The target was HypA, a hydrogenase maturation nickel metallochaperone from Pseudomonadota.

Target sequence: MHEVSLIEGIVDLVAAEARKQAFSQVRVIRLRLGALGHAEPEALRFCFDAVTNGTIADGARLEIEMVPGRGWCFGCESTALLDERFAACPHCGKAPLQILAGDELQLAELEVD

Starting nanobody, numbered sequentially along the chain: QVKLQQSGGGLVQPGGSLRLSCAASESISRRYIWGWYRQAPGNQRELVATISSRGTISYADSVKGRFTISRDNAKNTVYLQMNNLEPGDTAVYYCNLIRLRDGFTFKDYWGQGTQVTVSS

In silico complex, binder last:
């Protein structure tokens, strides 16, 4: 499950930040999760406690903000909302669209003690 | 901007083997996840295999024991060795890379797709 590997990557980023900012405990981890990505929020929540146990992020609350998918349709010369990365344009049916938003996972904020 | 170039694929008989390759256009940071996905006509794209920068590997149940994911970090390339192919493996195969882009942001990159056809 690649969500485990993503959380491991996030923990590594948090640990590096803890060394720079000299904090030792994290209360909240806020993620911005693109809707066109392949990480599922329920899967992230499912494995979060297990992967963070015994790490700098042990006991932290996971908060996830979903970011909508947006693409540019070259046929319509306009922006379209996308539910899937490879979806055809909902207006004209042409593909592919140029992805403008919703394809990233961001560690957006930490609340620390 | 990372670009992923896929190669391999083609037509093969049941029981045959193919090796898919996917090369990134630039060096990858130490935090990444490679993946292979596939999509048959009329179906949703499904995860086949992943390998992370830590070496964690996973497979879909339908391919365990038949497919092997591997990587060559010096060539920025991921591979999928596909053995004992079945007609149900017929699909377009896509490589995927999730990598750290800007300090705190992971981004997905996708290859163009490669057709694999297993004819009976």
């Amino acid at each position: 499950m690649h969500e485990v590997s993503l959380i491991e990557g996030i923990v590594d980023l948090v640990a590096a930040e803890a060394r720079k900012q000299a904090f030792s405990q994290v209360r909240v981890i806020r993620l911005r999760l693109g809707a066109l990505g392949h990480a599922e929020p329920e899967a992230l929540r499912f494995c979060f406690d297990a992967v963070t146990n015994g790490t700098i992020a042990d006991g932290a609350r996971l908060e996830i903000e979903m970011v909508p998918g947006r693409g540019w349709c070259f046929g319509c010369e306009s922006t379209a909302l996308l539910d899937e990365r490879f979806a055809a344009c909902p207006h004209c049916g042409k593909a592919p669209l140029q992805i403008l938003a919703g394809d990233e996972l961001q560690l957006a904020e930490l609340e620390v003690d | 901007q990372v670009k992923l170039q896929q190669s391999g694929g083609g037509l093969v008989q049941p029981g045959g083997s193919l090796r898919l390759s996917c090369a990134a256009s630039e060096s990858i940071s130490r935090r990444y996840i490679w993946g292979w996905y596939r999509q048959a006509p009329g179906n949703q794209r499904e995860l086949v295999a992943t390998i992370s920068s830590r070496g964690t590997i996973s497979y879909a149940d339908s391919v365990k024991g038949r497919f092997t994911i591997s990587r060559d970090n010096a060539k920025n390339t991921v591979y999928l060795q596909m053995n004992n192919l079945e007609p149900g493996d017929t699909a377009v195969y896509y490589c995927n890379l999730i990598r750290l882009r800007d300090g705190f942001t992971f981004k997905d990159y996708w290859g163009q797709g490669t057709q694999v056809t297993v004819s009976s």

All structures and binding changes were predicted by a computational model, and none was measured.

## Mutant 1: F104L

With F104L in CDR3, computed binding went down sharply from that of the starting design. Binder F104 had rested on target L13 and L107 and formed a backbone hydrogen bond with L107. The mutant could not be placed reliably on the target. Leucine is hydrophobic but smaller, so it may have covered this patch too thinly for the starting interface to hold.

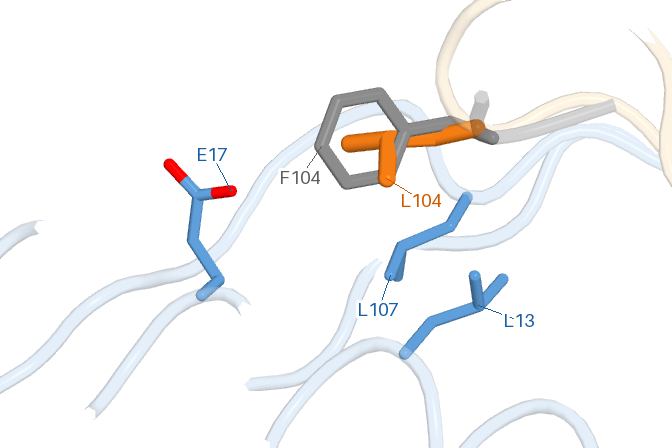
F104L near target L13, E17 and L107, with the old side chain in gray, the new one in orange and target residues in blue. The close-ups each come from a single predicted structure, whose polar contacts are dashed; the text counts only contacts that most of the models share.

## Mutant 2: I33F/S58M/I98M

I33F/S58M/I98M came out behind the starting design in the prediction, and its position was uncertain. Previously, I33 in CDR1 had lain against the target's helical S5 and L6, S58 in CDR2 had hydrogen-bonded to the backbone of target M1, and I98 in CDR3 had grazed target H2 and L6. A ring at position 33 may have crowded the helix, but no mutation was tested alone.

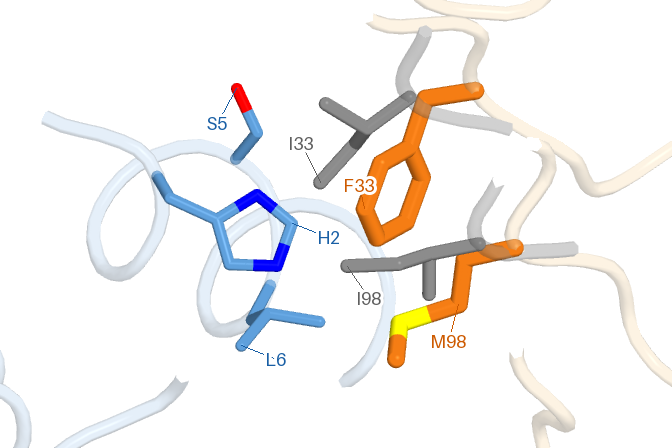
I33F and I98M beside target H2, S5 and L6.

## Mutant 3: T105M

Predicted affinity fell with T105M in CDR3, and no dependable binding mode emerged. Binder T105 had contacted target E104, while its neighbors F104 and F106 made backbone hydrogen bonds to the target strand. Threonine's beta-branched side chain favors an extended backbone, so replacing it may have loosened this pairing.

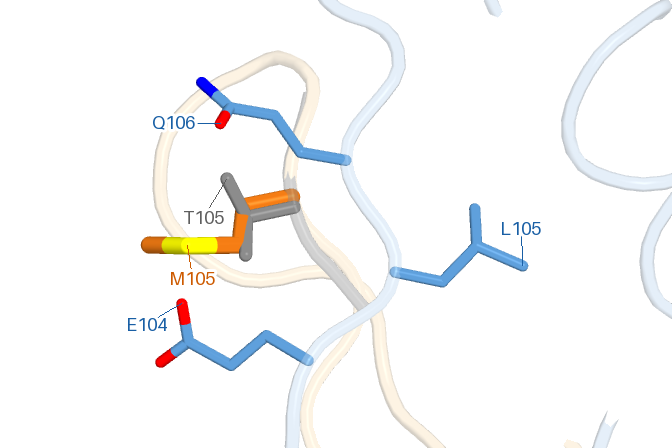
T105M next to target E104, L105 and Q106.

## Mutant 4: R31I/I33V/K107E

R31I/I33V/K107E left computed binding about level, and the starting design was kept. The nanobody sat differently on the target. In CDR1, position 31 lost its contact with target D12, and V33 only brushed target H2 instead of covering S5 and L6. In CDR3, K107 had formed a salt bridge with target D103 and touched target E104, whereas E107 held no lasting contact, plausibly through charge repulsion. These losses did not explain the level outcome.

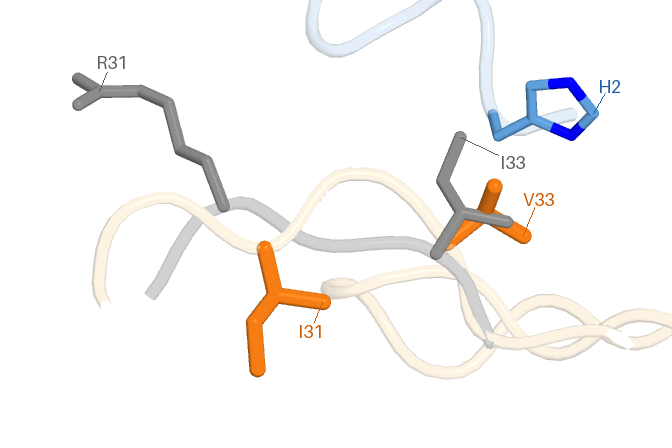
I33V and R31I with target H2, the old binder superimposed on the new pose.

## Mutant 5: I33L/R54Y/F106A

I33L/R54Y/F106A came out far behind in the prediction and could not be positioned with confidence. Tyrosine could not reproduce the salt bridges from R54 in CDR2 to target E8 and D12. Alanine removed the CDR3 ring that had lain on target G9, L13 and L105, and leucine altered the shape facing target S5 and L6. Any of these could have contributed.

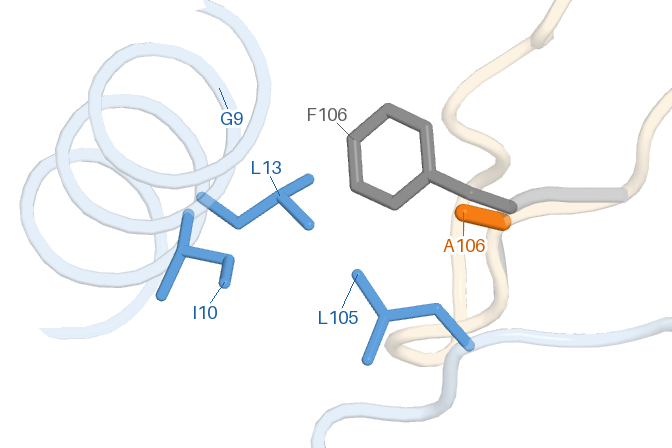
F106A with target G9, I10, L13 and L105.

## Mutant 6: F106T

F106T alone made predicted affinity fall steeply, leaving the binding mode unresolved. Binder F106 had spanned the target's helix, at G9 and L13, and its strand, at L105, to which it also made a backbone hydrogen bond. Threonine, like alanine, was probably too small to fill this hydrophobic space.

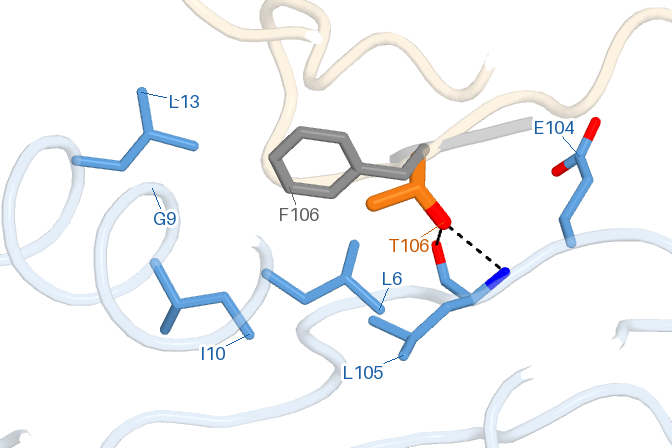
F106T among target L6, G9, I10, L13, E104 and L105.

## Mutant 7: S58M/G103W/T105M

For S58M/G103W/T105M, computed binding went far down, with no trustworthy placement. Binder G103 in CDR3 had only skimmed target L13, and tryptophan may have added too much bulk or restricted the loop. S58M replaced the hydrogen-bonding partner of target M1, and T105M, facing target E104, had already been unfavorable alone. Their shares of the loss could not be separated.

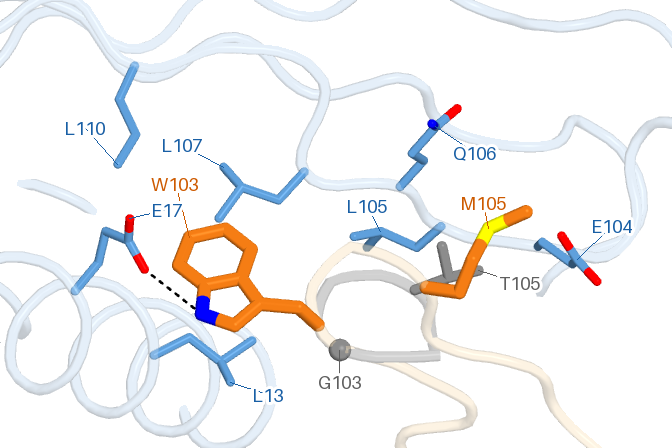
T105M and G103W near target L13, E17, E104, L105, Q106, L107 and L110.

## Mutant 8: D108N

D108N in CDR3 came out behind in the prediction, and the model settled on no clear arrangement. Binder D108 had made only marginal contact with target H38, R85 and D103. Asparagine is similar in size but neutral, suggesting that the negative charge mattered, perhaps through attraction to target R85.

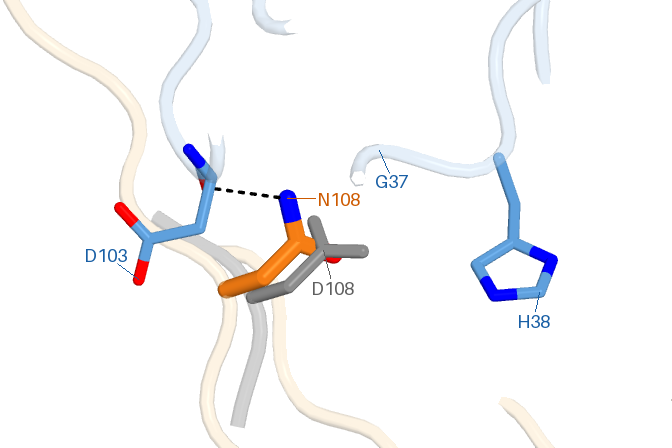
D108N beside target G37, H38 and D103.

## Mutant 9: T50I/S52M/G103S

Predicted affinity fell markedly for T50I/S52M/G103S, whose placement was unreliable. In CDR2, T50 had rested on target H2 and S52 had lain just within reach of target S5, so larger hydrophobic residues may have crowded the start of the helix. Serine could also have stiffened CDR3 at binder position 103, near target L13. The combination left the cause open, and the starting design was still the best design so far.

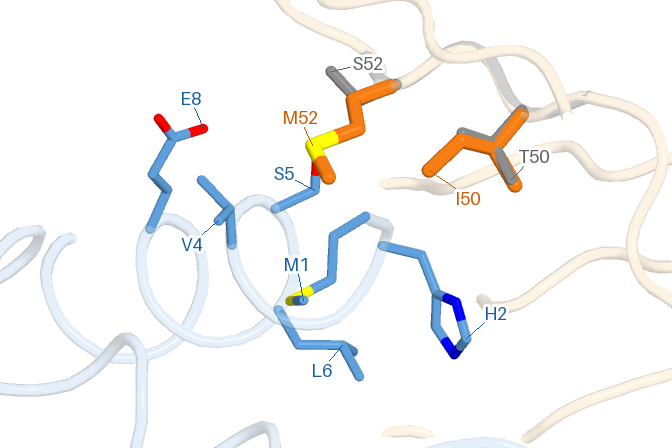
S52M and T50I with target M1, H2, V4, S5, L6 and E8, the mutant superimposed on the earlier design's pose.

## Mutant 10: R31I

With R31I alone, computed binding went up substantially, and this became the best design so far. Binder R31 had touched target D12 without a salt bridge, whereas I31 lay against G9, D12 and L13. A compact hydrophobic side chain apparently suited this helix face better than a long, charged one. Binder R54 gained a hydrogen bond to the backbone of target E8 and binder F104 reached target E17, while binder F106 left target G9. In mutant 4, I33V, K107E or both had presumably masked the benefit.

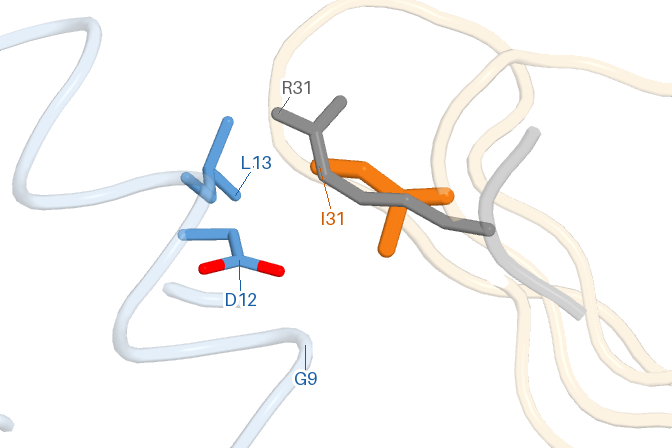
R31I against target G9, D12 and L13.

## Mutant 11: S58F/I98M/D102E

Added to the R31I design, S58F/I98M/D102E came out ahead in the prediction, and all three mutations were carried forward. Binder F58 traded serine's backbone hydrogen bond for packing against target M1, a plausible hydrophobic gain. Binder I98 had by now contacted target L6 and H38, and M98 kept only L6. Position 102 in CDR3 made no stable contact before or after, and framework W110 lost its contact with target R85. No single mutation could be credited.

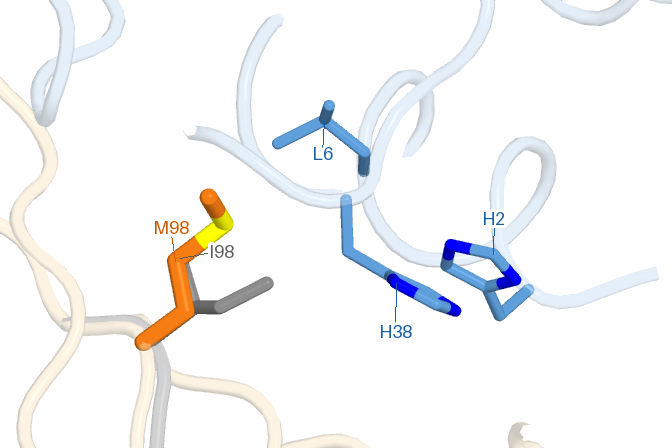
I98M near target H2, L6 and H38.

## Mutant 12: R54E/F58D/F104V

R54E/F58D/F104V sent computed binding far below that of mutant 11, and the complex could not be modelled convincingly. Binder E54 put a negative charge where arginine had paired with target E8 and D12. Binder D58 replaced the ring on target M1, and V104 offered less surface to target L13, E17 and L107. Repulsion and lost packing were both plausible causes.

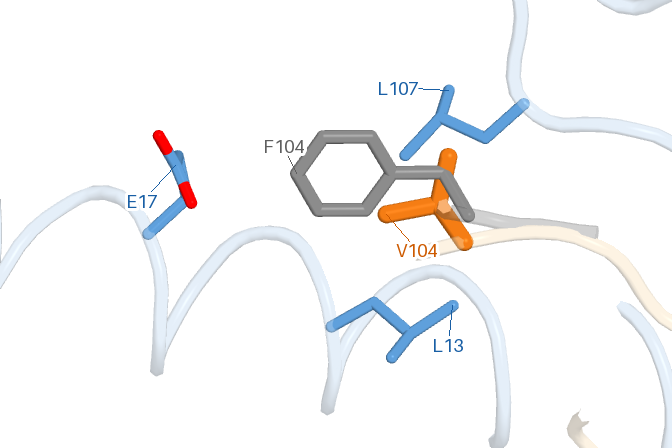
F104V with target L13, E17 and L107.

## Mutant 13: D108K

On the same background, D108K caused a large fall in predicted affinity and left the nanobody's position in doubt. Binder D108 had only lightly touched target G37, H38 and D103, so lost packing explained little. Together with D108N, the charge reversal suggested that an acidic residue helped here, either electrostatically or by supporting the shape of CDR3.

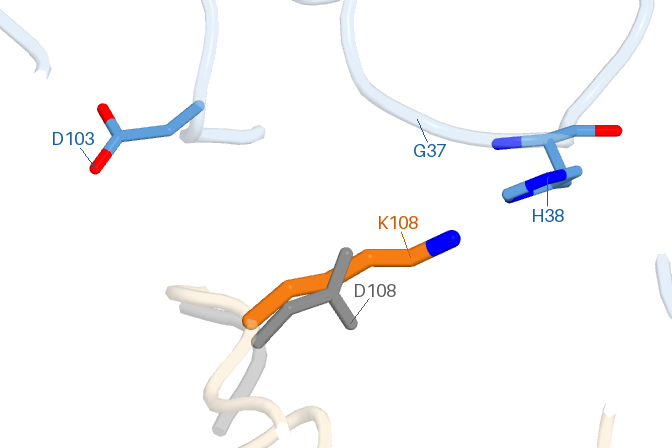
D108K beside target G37, H38 and D103.

## Mutant 14: L100M

Computed binding went down with L100M in CDR3, so mutant 11 was retained. Both binder side chains sat against target L13, and the contacts did not account for the difference. Branched leucine may have fitted more snugly than flexible methionine.

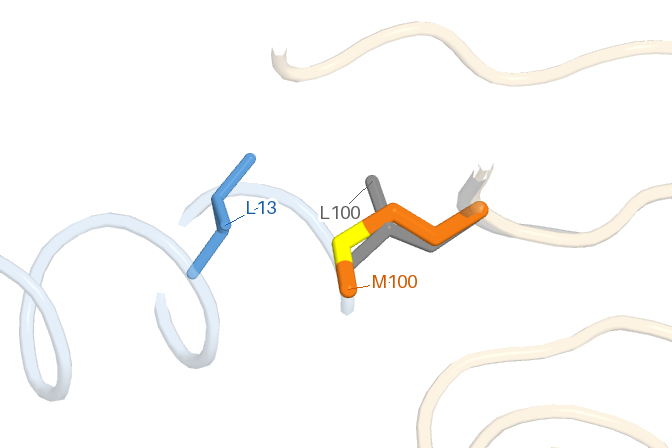
L100M against target L13.

## Mutant 15: R30S/N96Q/F104L

Predicted affinity rose with R30S/N96Q/F104L, which replaced mutant 11 as the best design so far. Neither position 30 in CDR1 nor position 96 in CDR3 engaged the target steadily, before or after. Binder L104 kept phenylalanine's contacts with target L13, E17 and L107, including the backbone hydrogen bond, while binder T50 left target H2. The contacts offered no clear reason for the gain. F104L had been costly in mutant 1, so the intervening or accompanying mutations probably made it tolerable.

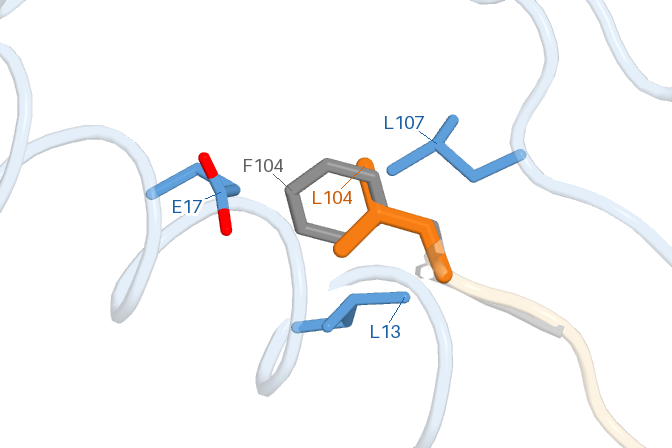
F104L beside target L13, E17 and L107.

## Mutant 16: T105N

T105N came out far behind mutant 15 in the prediction. Binder N105 kept the contact with target E104 and added one with Q106, and binder T50 returned to target H2, so the contacts did not explain the loss. Like methionine, asparagine lacks threonine's beta branch and may have supported the strand pairing less well.

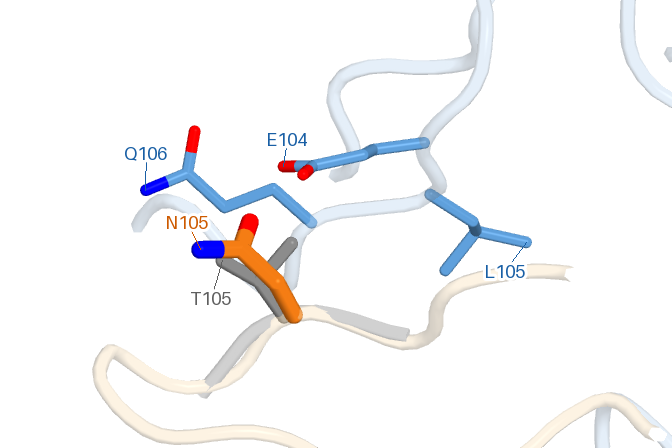
T105N next to target E104, L105 and Q106.

## Mutant 17: D108E

D108E left predicted affinity essentially unchanged from mutant 15 and was not carried forward. Binder E108 grazed target G37, R85 and D103, as aspartate had, and also H38. Binder F106 regained target G9, and binder K107 formed a salt bridge with target E104. Unlike asparagine and lysine, glutamate preserved the negative charge, which probably explained why it was tolerated.

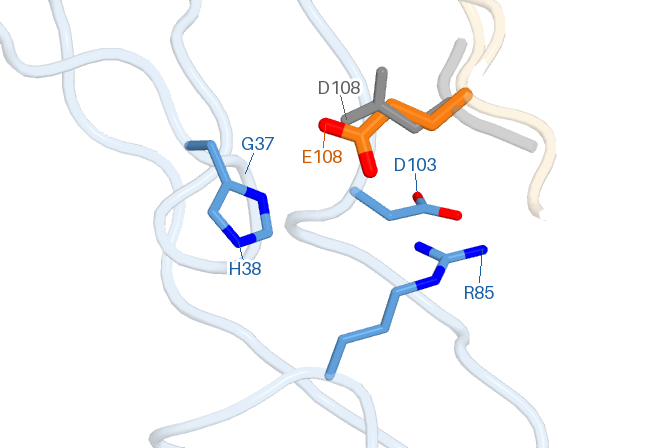
D108E near target G37, H38, R85 and D103.

## Final design and target preferences

Mutant 15 was the best overall. It carried R30S/R31I/S58F/N96Q/I98M/D102E/F104L and came out far ahead of the starting design in the prediction, with a confidently modelled interface.

Final sequence: QVKLQQSGGGLVQPGGSLRLSCAASESISSIYIWGWYRQAPGNQRELVATISSRGTIFYADSVKGRFTISRDNAKNTVYLQMNNLEPGDTAVYYCQLMRLREGLTFKDYWGQGTQVTVSS

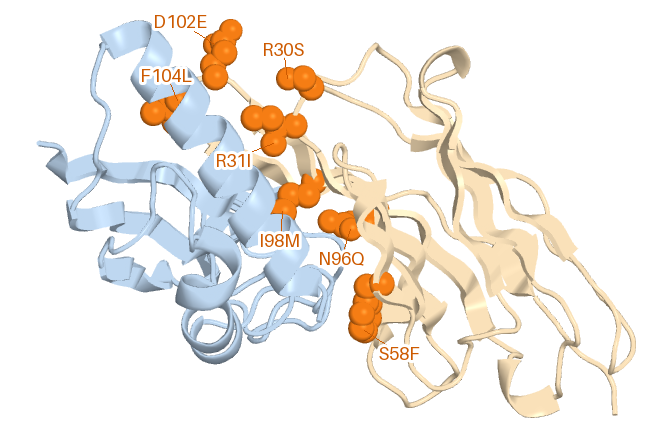
The whole final complex, with the target in pale blue, the binder in pale orange and side chains that differ from the start as orange spheres.

The predictions favored hydrophobic cover of the target's N-terminal helix and nearby strand. Binder I31, L100, L104 and F106 converged on target L13, while I33 and M98 covered target L6. Isoleucine at 31 gave the only improvement traced to a single mutation. Position 106 favored a large hydrophobic residue, position 100 preferred leucine to methionine, and position 104 accepted leucine only in the later background. Binder residues 104 and 106 paired through their backbones with target L107 and L105, with threonine preferred between them.

Around this core, binder R54 supplied a positive charge for target E8 and D12, binder T56 hydrogen-bonded to E8, and binder F58 covered target M1 and H2, although none was tested alone. Binder framework residues Y37, R45 and W110 together contacted target H38, R85 and F86. Binder position 108 favored an acidic side chain despite its slight contact.

In the binder, the predictions argued against a small residue at 106, methionine or asparagine at 105, and loss or reversal of the charge at 108. Less certainly, because these changes came only in combinations, they disfavored replacing R54 or G103 and enlarging I33, T50 or S52.